# Mutating a minibinder against an SMI1/KNR4 family protein

The surface this binder covers, on a bacterial SMI1/KNR4 family protein, includes a loop with two adjacent phenylalanines, a nearby leucine and several acidic side chains. Beside these lie strands that mix polar and hydrophobic residues.

Target sequence: MAQMSETIKGLDSLDSLLDTLRMLKKFQDDLYCNPPATEAQINQLLNVWGSIPPGSLPRDYLDLLRYANGIQINNVILNSIDELLHCSLEQDDFLQLGHEGNLDSIVFHLPSAEYRVVNFFDLRETFESFGYLKDLIAYLLREQGIMS

The starting minibinder, 71 residues long: SRGTRERAKLLAVIKELTIEAYEEYGADEEDELMDVVTELLREKGYEVDEDVLDDVLAVVRYFLRYRARRQ

The two are predicted to dock like this:
């Protein structure tokens, strides 16, 4: 079953994701978006992250925060800036971005620059991995029955 | 959505208390973990009603499945 995702790679894929979220908000009662992060909030976050090694969160995550500073998709929570946690475990380095309704955690693995769905008690036990935010969000929408 | 975010914060607290119950108090079975975690929650000022008990049970069961896979 082929999708049009290949043509989307030649376009700004974050813009396509944001358009999808805007359209879904019109028809989906269980998708809630907080107000956008202000530039002051983004700058404060970047100042805190200035101590994090190169390979910090990619721009598509910061742009998501500028669209909505925290998102709820049914029982899935993507954290607001004030809820982000940094977790450093020897050679692994994670930002905790949220959680799934079945208690799985959503993280960004800094060394590999990957979004991951991981075990609630063990961030090293990976269930799903995504190189791009759009793919993580599509996965979450699909798991919540909002997309096929 | 406010209730879901408050529940998420509670689940994070329960996660930390479950680890503490296991590591510091030696609770390693469901009933023991439930007892210790609920007492630790009360010590932190949380009211432990039926909904909170359901959440504690969910996290404790998740923890025990995780520990069983690691043995």
């Amino acid at each position: 079953m082929a999708q049009m995702s290949e043509t989307i790679k030649g376009l700004d894929s974050l813009d396509s994701l944001l358009d999808t979220l805007r359209m879904l908000k019109k028809f989906q009662d269980d998708l809630y978006c907080n107000p956008p992060a202000t530039e002051a909030q983004i700058n404060q976050l970047l100042n805190v992250w200035g101590s994090i090694p190169p390979g910090s969160l990619p721009r598509d995550y910061l742009d998501l925060l500028r669209y909505a500073n925290g998102i709820q998709i049914n029982n899935v929570i993507l954290n607001s800036i004030d809820e982000l946690l940094h977790c450093s475990l020897e050679q692994d380095d994670f930002l905790q971005l949220g959680h799934e309704g079945n208690l799985d955690s959503i993280v960004f693995h800094l060394p590999s620059a990957e979004y991951r769905v991981v075990n609630f008690f063990d961030l090293r036990e990976t269930f799903e991995s995504f190189g791009y935010l759009k793919d993580l969000i599509a996965y979450l929408l699909r798991e919540q029955g909002i997309m096929s | 959505s406010r209730g879901t975010r408050e529940r998420a914060k509670l689940l994070a607290v329960i996660k930390e208390l479950t680890i503490e119950a296991y590591e510091e108090y030696g609770a390693d079975e469901e009933d023991e973990l439930m007892d210790v975690v609920t007492e630790l929650l009360r010590e932190k000022g949380y009211e432990v009603d039926e909904d909170v008990l359901d959440d504690v049970l969910a996290v404790v069961r998740y923890f025990l499945r995780y520990r069983a896979r690691r043995q």

The binder meets this surface with its N-terminal loop and helices 1 and 3. All structures and changes in binding described here come from computation, not from measurement. Each design adds one mutation to the working design, the best found so far, and is compared with it.

## Design 1: Y62H

Binder Y62, in helix 3, rests against target L103, N119, F120 and F121, and hydrogen-bonds to D104 and the F120 backbone. After Y62H, the predicted affinity is lower. No reliable bound structure emerges. Histidine is probably too short to provide both the packing and the hydrogen bonds, and Y62 stays.

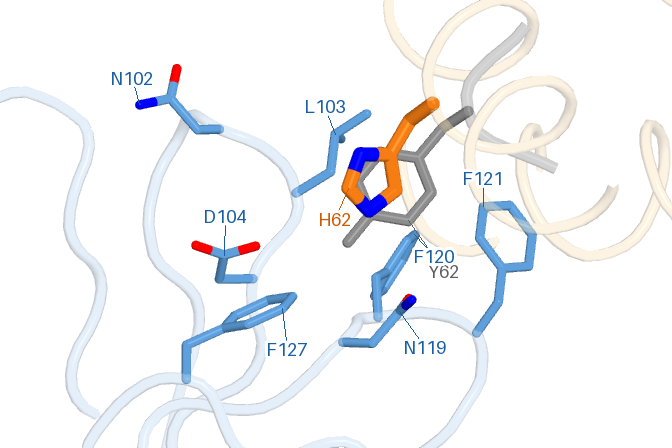
Y62H, with the old side chain gray, the new one orange, and target residues including L103, D104, F120 and F121 blue. Only one of the repeated predictions is pictured each time, with dashes for its possible hydrogen bonds; the text counts only contacts that most of the models share.

## Design 2: R69W

Binder R69, late in helix 3, forms a salt bridge with target E125. The R69W variant is expected to lose affinity, and its placement is uncertain. Tryptophan has no charge to pair with glutamate, which may explain the loss.

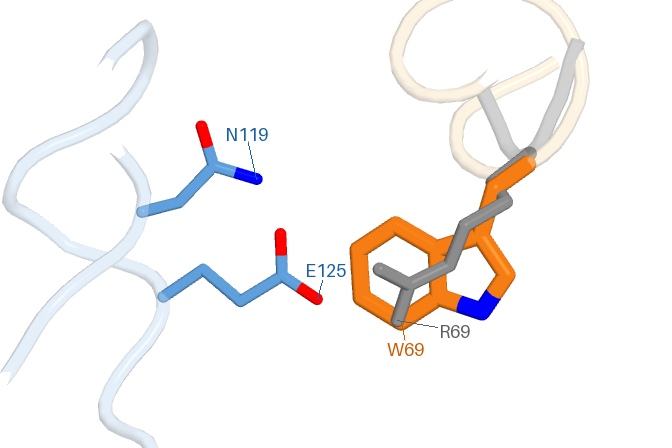
R69W overlaid on the earlier pose, beside target N119 and E125.

## Design 3: T4V

In the binder's N-terminal loop, T4 hydrogen-bonds to target Q72 and touches I77. T4V appears to have no effect on modelled binding. Valine lies against both residues, so packing may offset the lost hydrogen bond. The working design keeps T4.

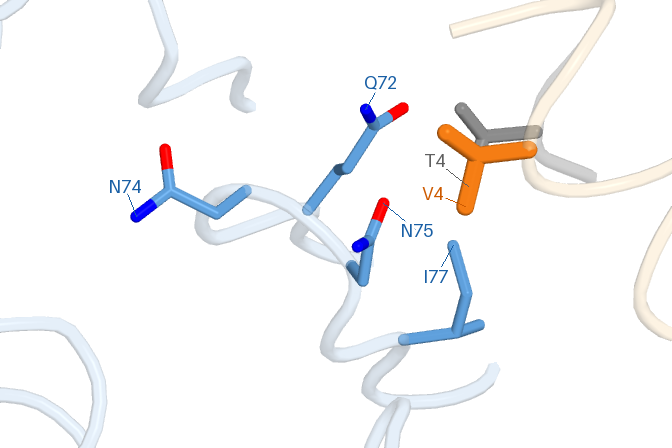
T4V with target Q72, N74, N75 and I77.

## Design 4: R69Q

Glutamine, polar but neutral, replaces the binder arginine paired with target E125. After R69Q, the computed affinity is lower. The complex cannot be modelled with confidence, but the result suggests that polarity alone cannot replace arginine's charge and reach.

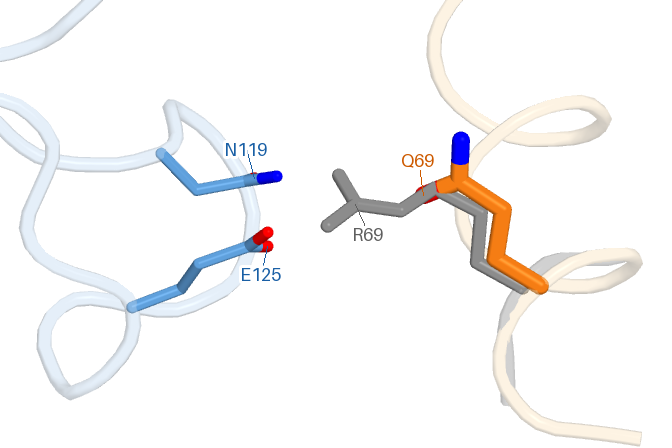
R69Q overlaid on the earlier pose, near target N119 and E125.

## Design 5: Y66F

This mutation removes the hydroxyl from binder Y66, which sits in helix 3 against target N119, F121 and D122. The variant is predicted to lose affinity and has no dependable pose. Y66 shows no hydrogen bond to the target, so its contacts leave the loss unexplained.

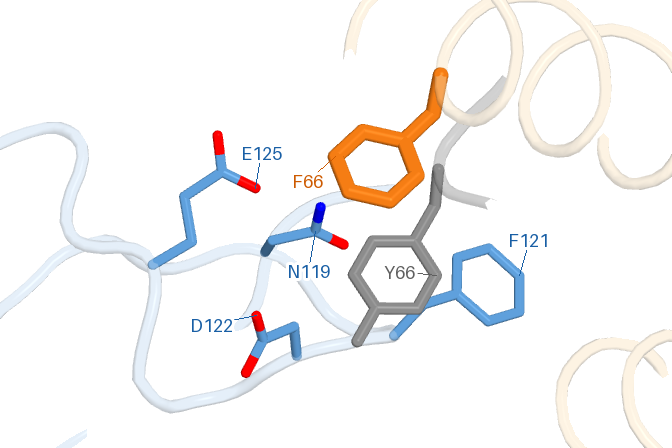
Y66F with target N119, F121, D122 and E125.

## Design 6: A12M

Binder A12, in helix 1, makes no lasting contact with the target. A12M appears to leave predicted binding about the same. Methionine reaches target H99 and F120, and binder K9 gains a salt bridge to target E83, but binder Y62 loses its bond to the target's F120 backbone. These changes may cancel, and A12 stays.

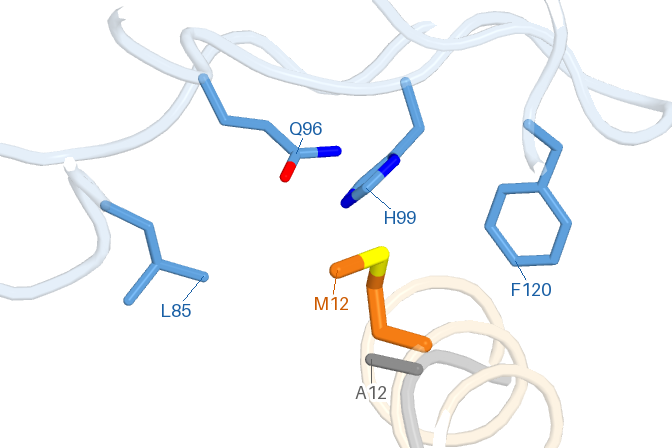
A12M with target L85, Q96, H99 and F120.

## Design 7: R5W

Binder R5, in the N-terminal loop, only grazes target S80 and E83. After R5W, the predicted affinity is lower, with no clear bound arrangement. Such light contacts explain little, though a bulky ring may suit this polar, acidic patch poorly.

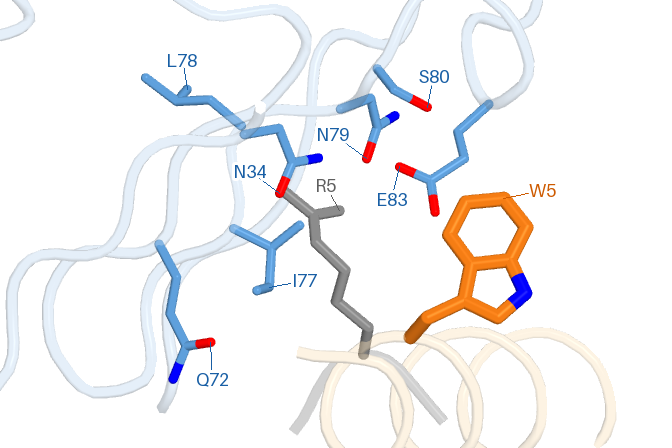
R5W overlaid on the earlier pose, with target residues including Q72, S80 and E83.

## Design 8: R69E

This mutation reverses the charge of the binder residue bridged to target E125. The R69E variant is expected to lose affinity, and its position is unresolved. Repulsion may contribute, but losing the salt bridge is the explanation that also fits tryptophan and glutamine.

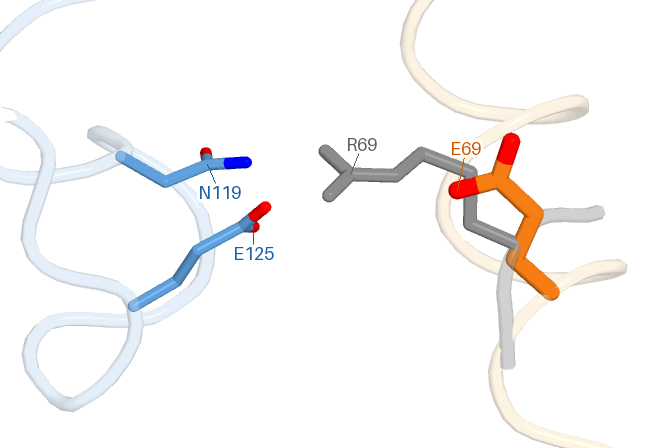
R69E with target N119 and E125.

## Design 9: F63Q

Binder F63, in helix 3, lies against target F121. F63Q appears to impair modelled binding, and no trustworthy pose results. A flexible amide is probably a poor substitute for a nonpolar ring beside phenylalanine.

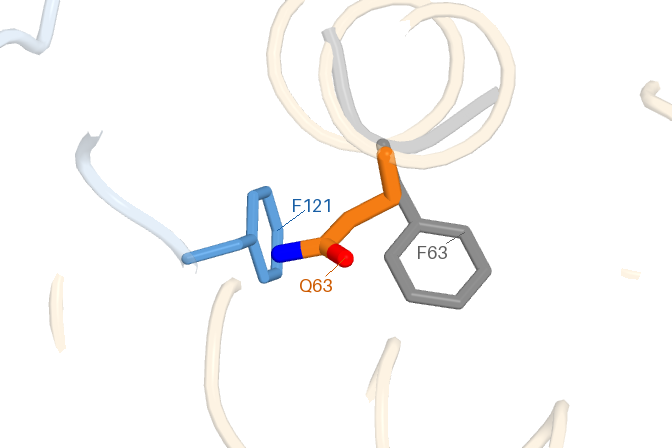
F63Q overlaid on the earlier pose, beside target F121.

## Design 10: V59K

Binder V59, also in helix 3, nestles against target F120 and F121. After V59K, the computed affinity is lower, and the binder cannot be placed reliably. Burying a charge against these rings is likely costly. The working design is still the starting sequence.

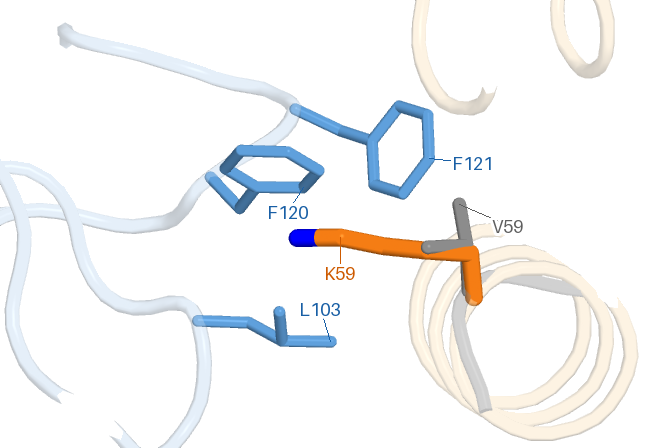
V59K overlaid on the earlier pose, with target L103, F120 and F121.

## Design 11: A8S

Binder A8, in helix 1, brushes target I77 and H99. The A8S variant is predicted to gain a great deal of affinity. Serine hydrogen-bonds to target N79, plausibly anchoring the helix while adding little bulk. A8S joins the working design.

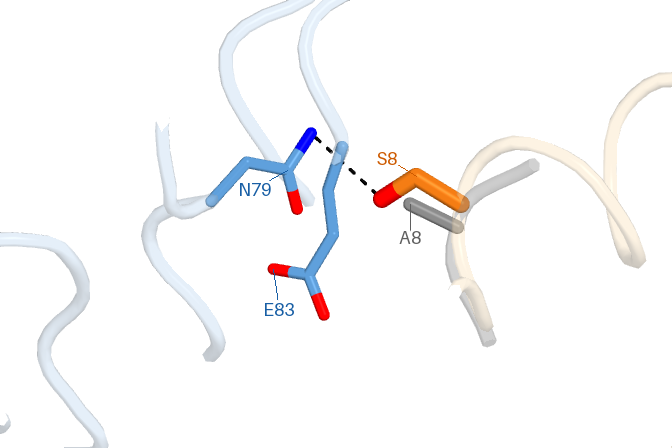
A8S with target N79 and E83, the old binder overlaid on the new pose.

## Design 12: K15E

Binder K15, in helix 1, lies along target F120 and F121 and hydrogen-bonds to the F120 backbone. K15E appears to impair predicted binding severely, leaving the pose uncertain. Glutamate is shorter and cannot donate a hydrogen bond to a backbone carbonyl, so both roles probably suffer.

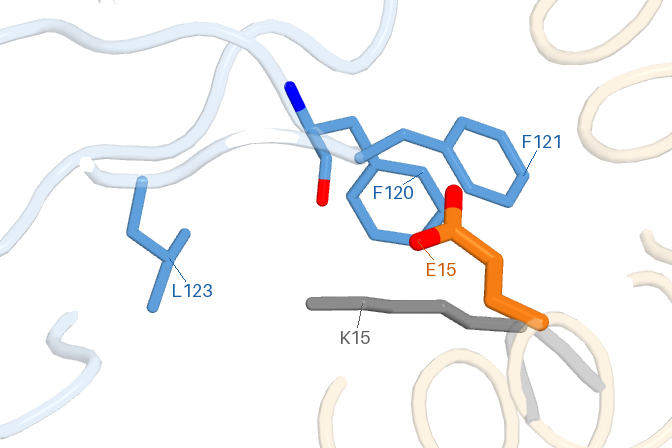
K15E overlaid on the earlier pose, with target F120, F121 and L123.

## Design 13: K15S

Serine now replaces the binder lysine that spans target F120 and F121. After K15S, the predicted affinity is far lower, with no convincing complex. Serine can donate a hydrogen bond, but likely reaches neither the backbone nor the rings.

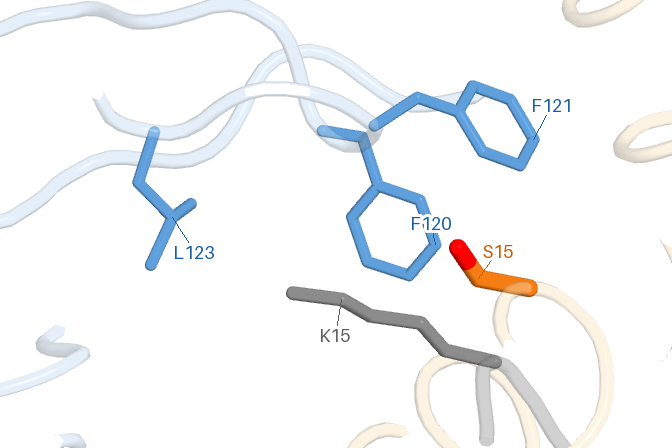
K15S with target F120, F121 and L123.

## Design 14: K15R

Arginine preserves the charge of binder K15 beside target F120 and F121. The K15R variant is expected to lose much of its affinity. It keeps lysine's packing and backbone hydrogen bond, yet binder S8 loses its bond to target N79. The larger side chain may shift helix 1, so even a conservative mutation deserves a look beyond its own site.

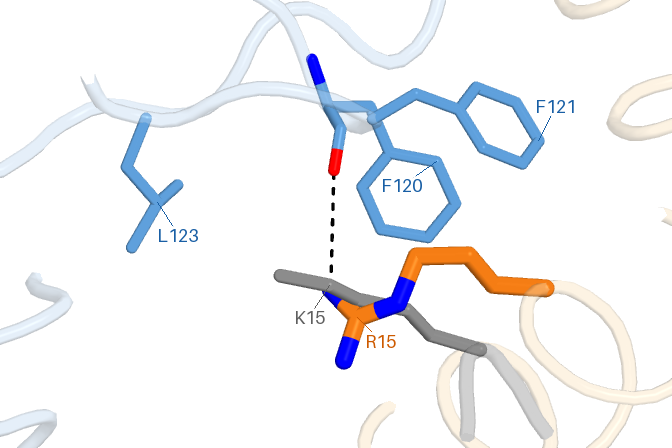
K15R with target F120, F121 and L123.

## Design 15: F63S

This mutation removes the binder ring at position 63 that meets target F121. F63S appears to weaken modelled binding greatly, and the placement is unreliable. As with glutamine, lost hydrophobic packing is the likely cause.

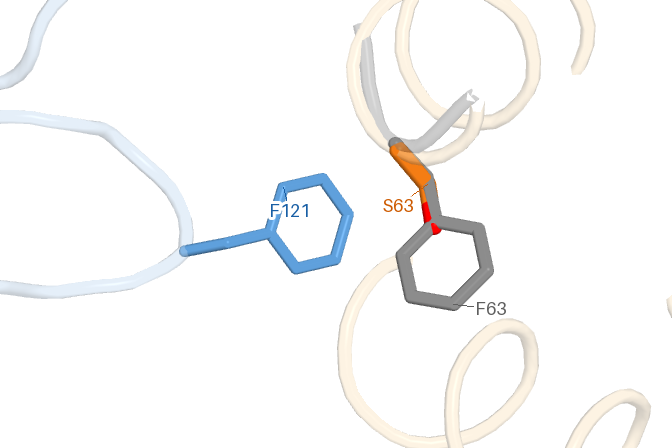
F63S overlaid on the earlier pose, beside target F121.

## Design 16: F63Y

Here binder F63, the neighbor of target F121, gains a hydroxyl. After F63Y, the computed affinity is far lower. The ring still meets F121, and binder T4 and R5 gain bonds to target Q72 and E83, respectively. However, binder S8 loses its bond to target N79, and binder L11 leaves target H99. Accommodating the hydroxyl may displace the binder.

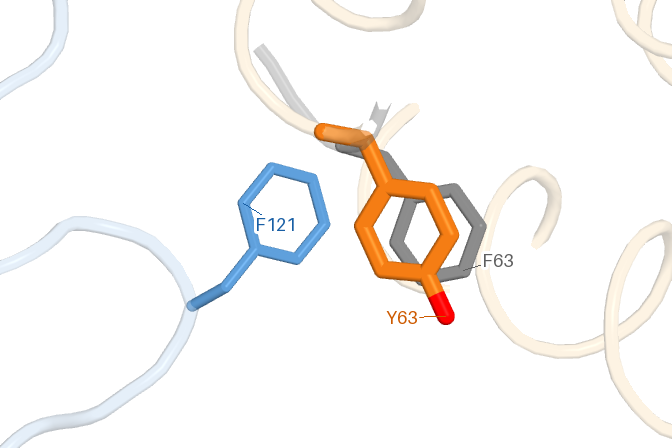
F63Y with target F121.

## Design 17: Y66H

Histidine puts a smaller ring where binder Y66 contacts target N119, F121 and D122. The Y66H variant is predicted to keep roughly the affinity of the working design. It only skims target N119 and F127, so the contacts do not explain this tolerance. The mutation is not carried forward.

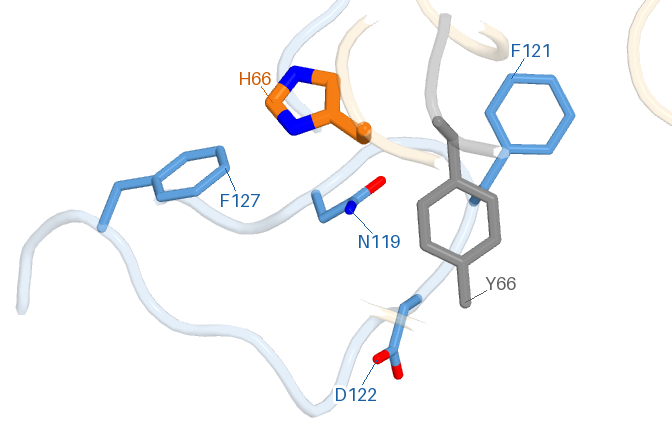
Y66H with target N119, F121, D122 and F127.

## Design 18: Y66W

Tryptophan enlarges the binder ring that rests on target N119, F121 and D122. Y66W appears to improve predicted binding. W66 touches the same residues, although binder R70 loses its salt bridge to target D122. The broader ring may cover them better. Tyrosine, histidine and tryptophan also share a polar group that phenylalanine lacks, though Y66F was tested without S8. Y66W joins the working design.

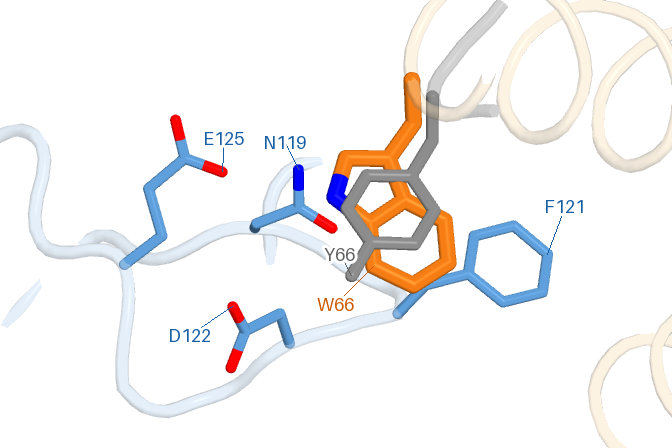
Y66W with target N119, F121, D122 and E125.

## Design 19: T4V

In the working design, binder T4 touches target I77 but no longer hydrogen-bonds to Q72. After T4V, the predicted affinity is higher. Valine settles against target Y32, N34, G70, I71, Q72 and I77, and its backbone hydrogen-bonds to N34. Binder R2 gains contact with target Y32, and the backbone of binder R5 bonds to target Q72.

In exchange, binder R5 leaves target E83, binder E6 comes close to that like charge, and binder W66 loses contact with target N119. This mutation was neutral in the starting sequence, so the intervening changes may have positioned the loop to use valine's hydrophobic surface. T4V is kept.

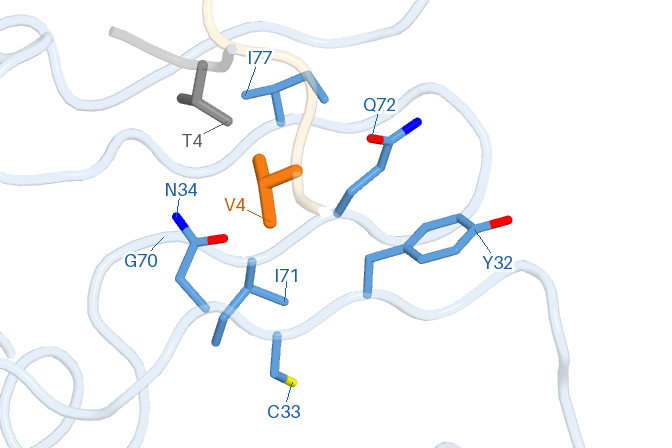
T4V with target residues including Y32, N34, Q72 and I77, the old binder overlaid on the new pose.

## The final design

The best design overall combines T4V, A8S and Y66W, and is predicted to bind far better than the start.

Final sequence: SRGVRERSKLLAVIKELTIEAYEEYGADEEDELMDVVTELLREKGYEVDEDVLDDVLAVVRYFLRWRARRQ

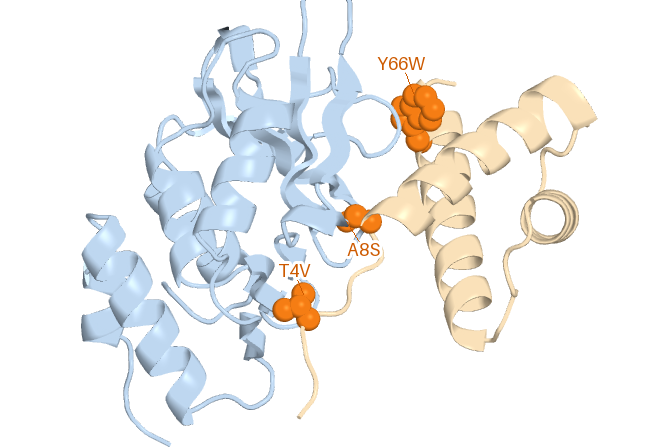
The final complex, with the target pale blue, the binder pale orange and the mutated side chains as orange spheres.

## What this target wants from a binder

The predictions favor enclosing target F120 and F121 with binder L11, K15, T18, I19, V59, Y62, F63 and W66. Among the residues tried, they prefer lysine at 15 and tyrosine at 62, which combine packing with hydrogen bonds, along with nonpolar valine at 59, phenylalanine at 63 and broad tryptophan at 66.

Near the binder's N-terminus, they favor a small hydroxyl side chain at 8 to reach target N79 and, with S8 and W66 present, valine at 4 against the target's strands.

They disfavor charge at binder position 59, polar groups at 63, tryptophan at 5 and phenylalanine at 66. Arginine at 69 is preferred in the starting design, although its salt bridge is absent from the final interface. Even close substitutions call for care: K15R and F63Y keep their local contacts, yet both lose the bond to target N79 and much of the predicted affinity.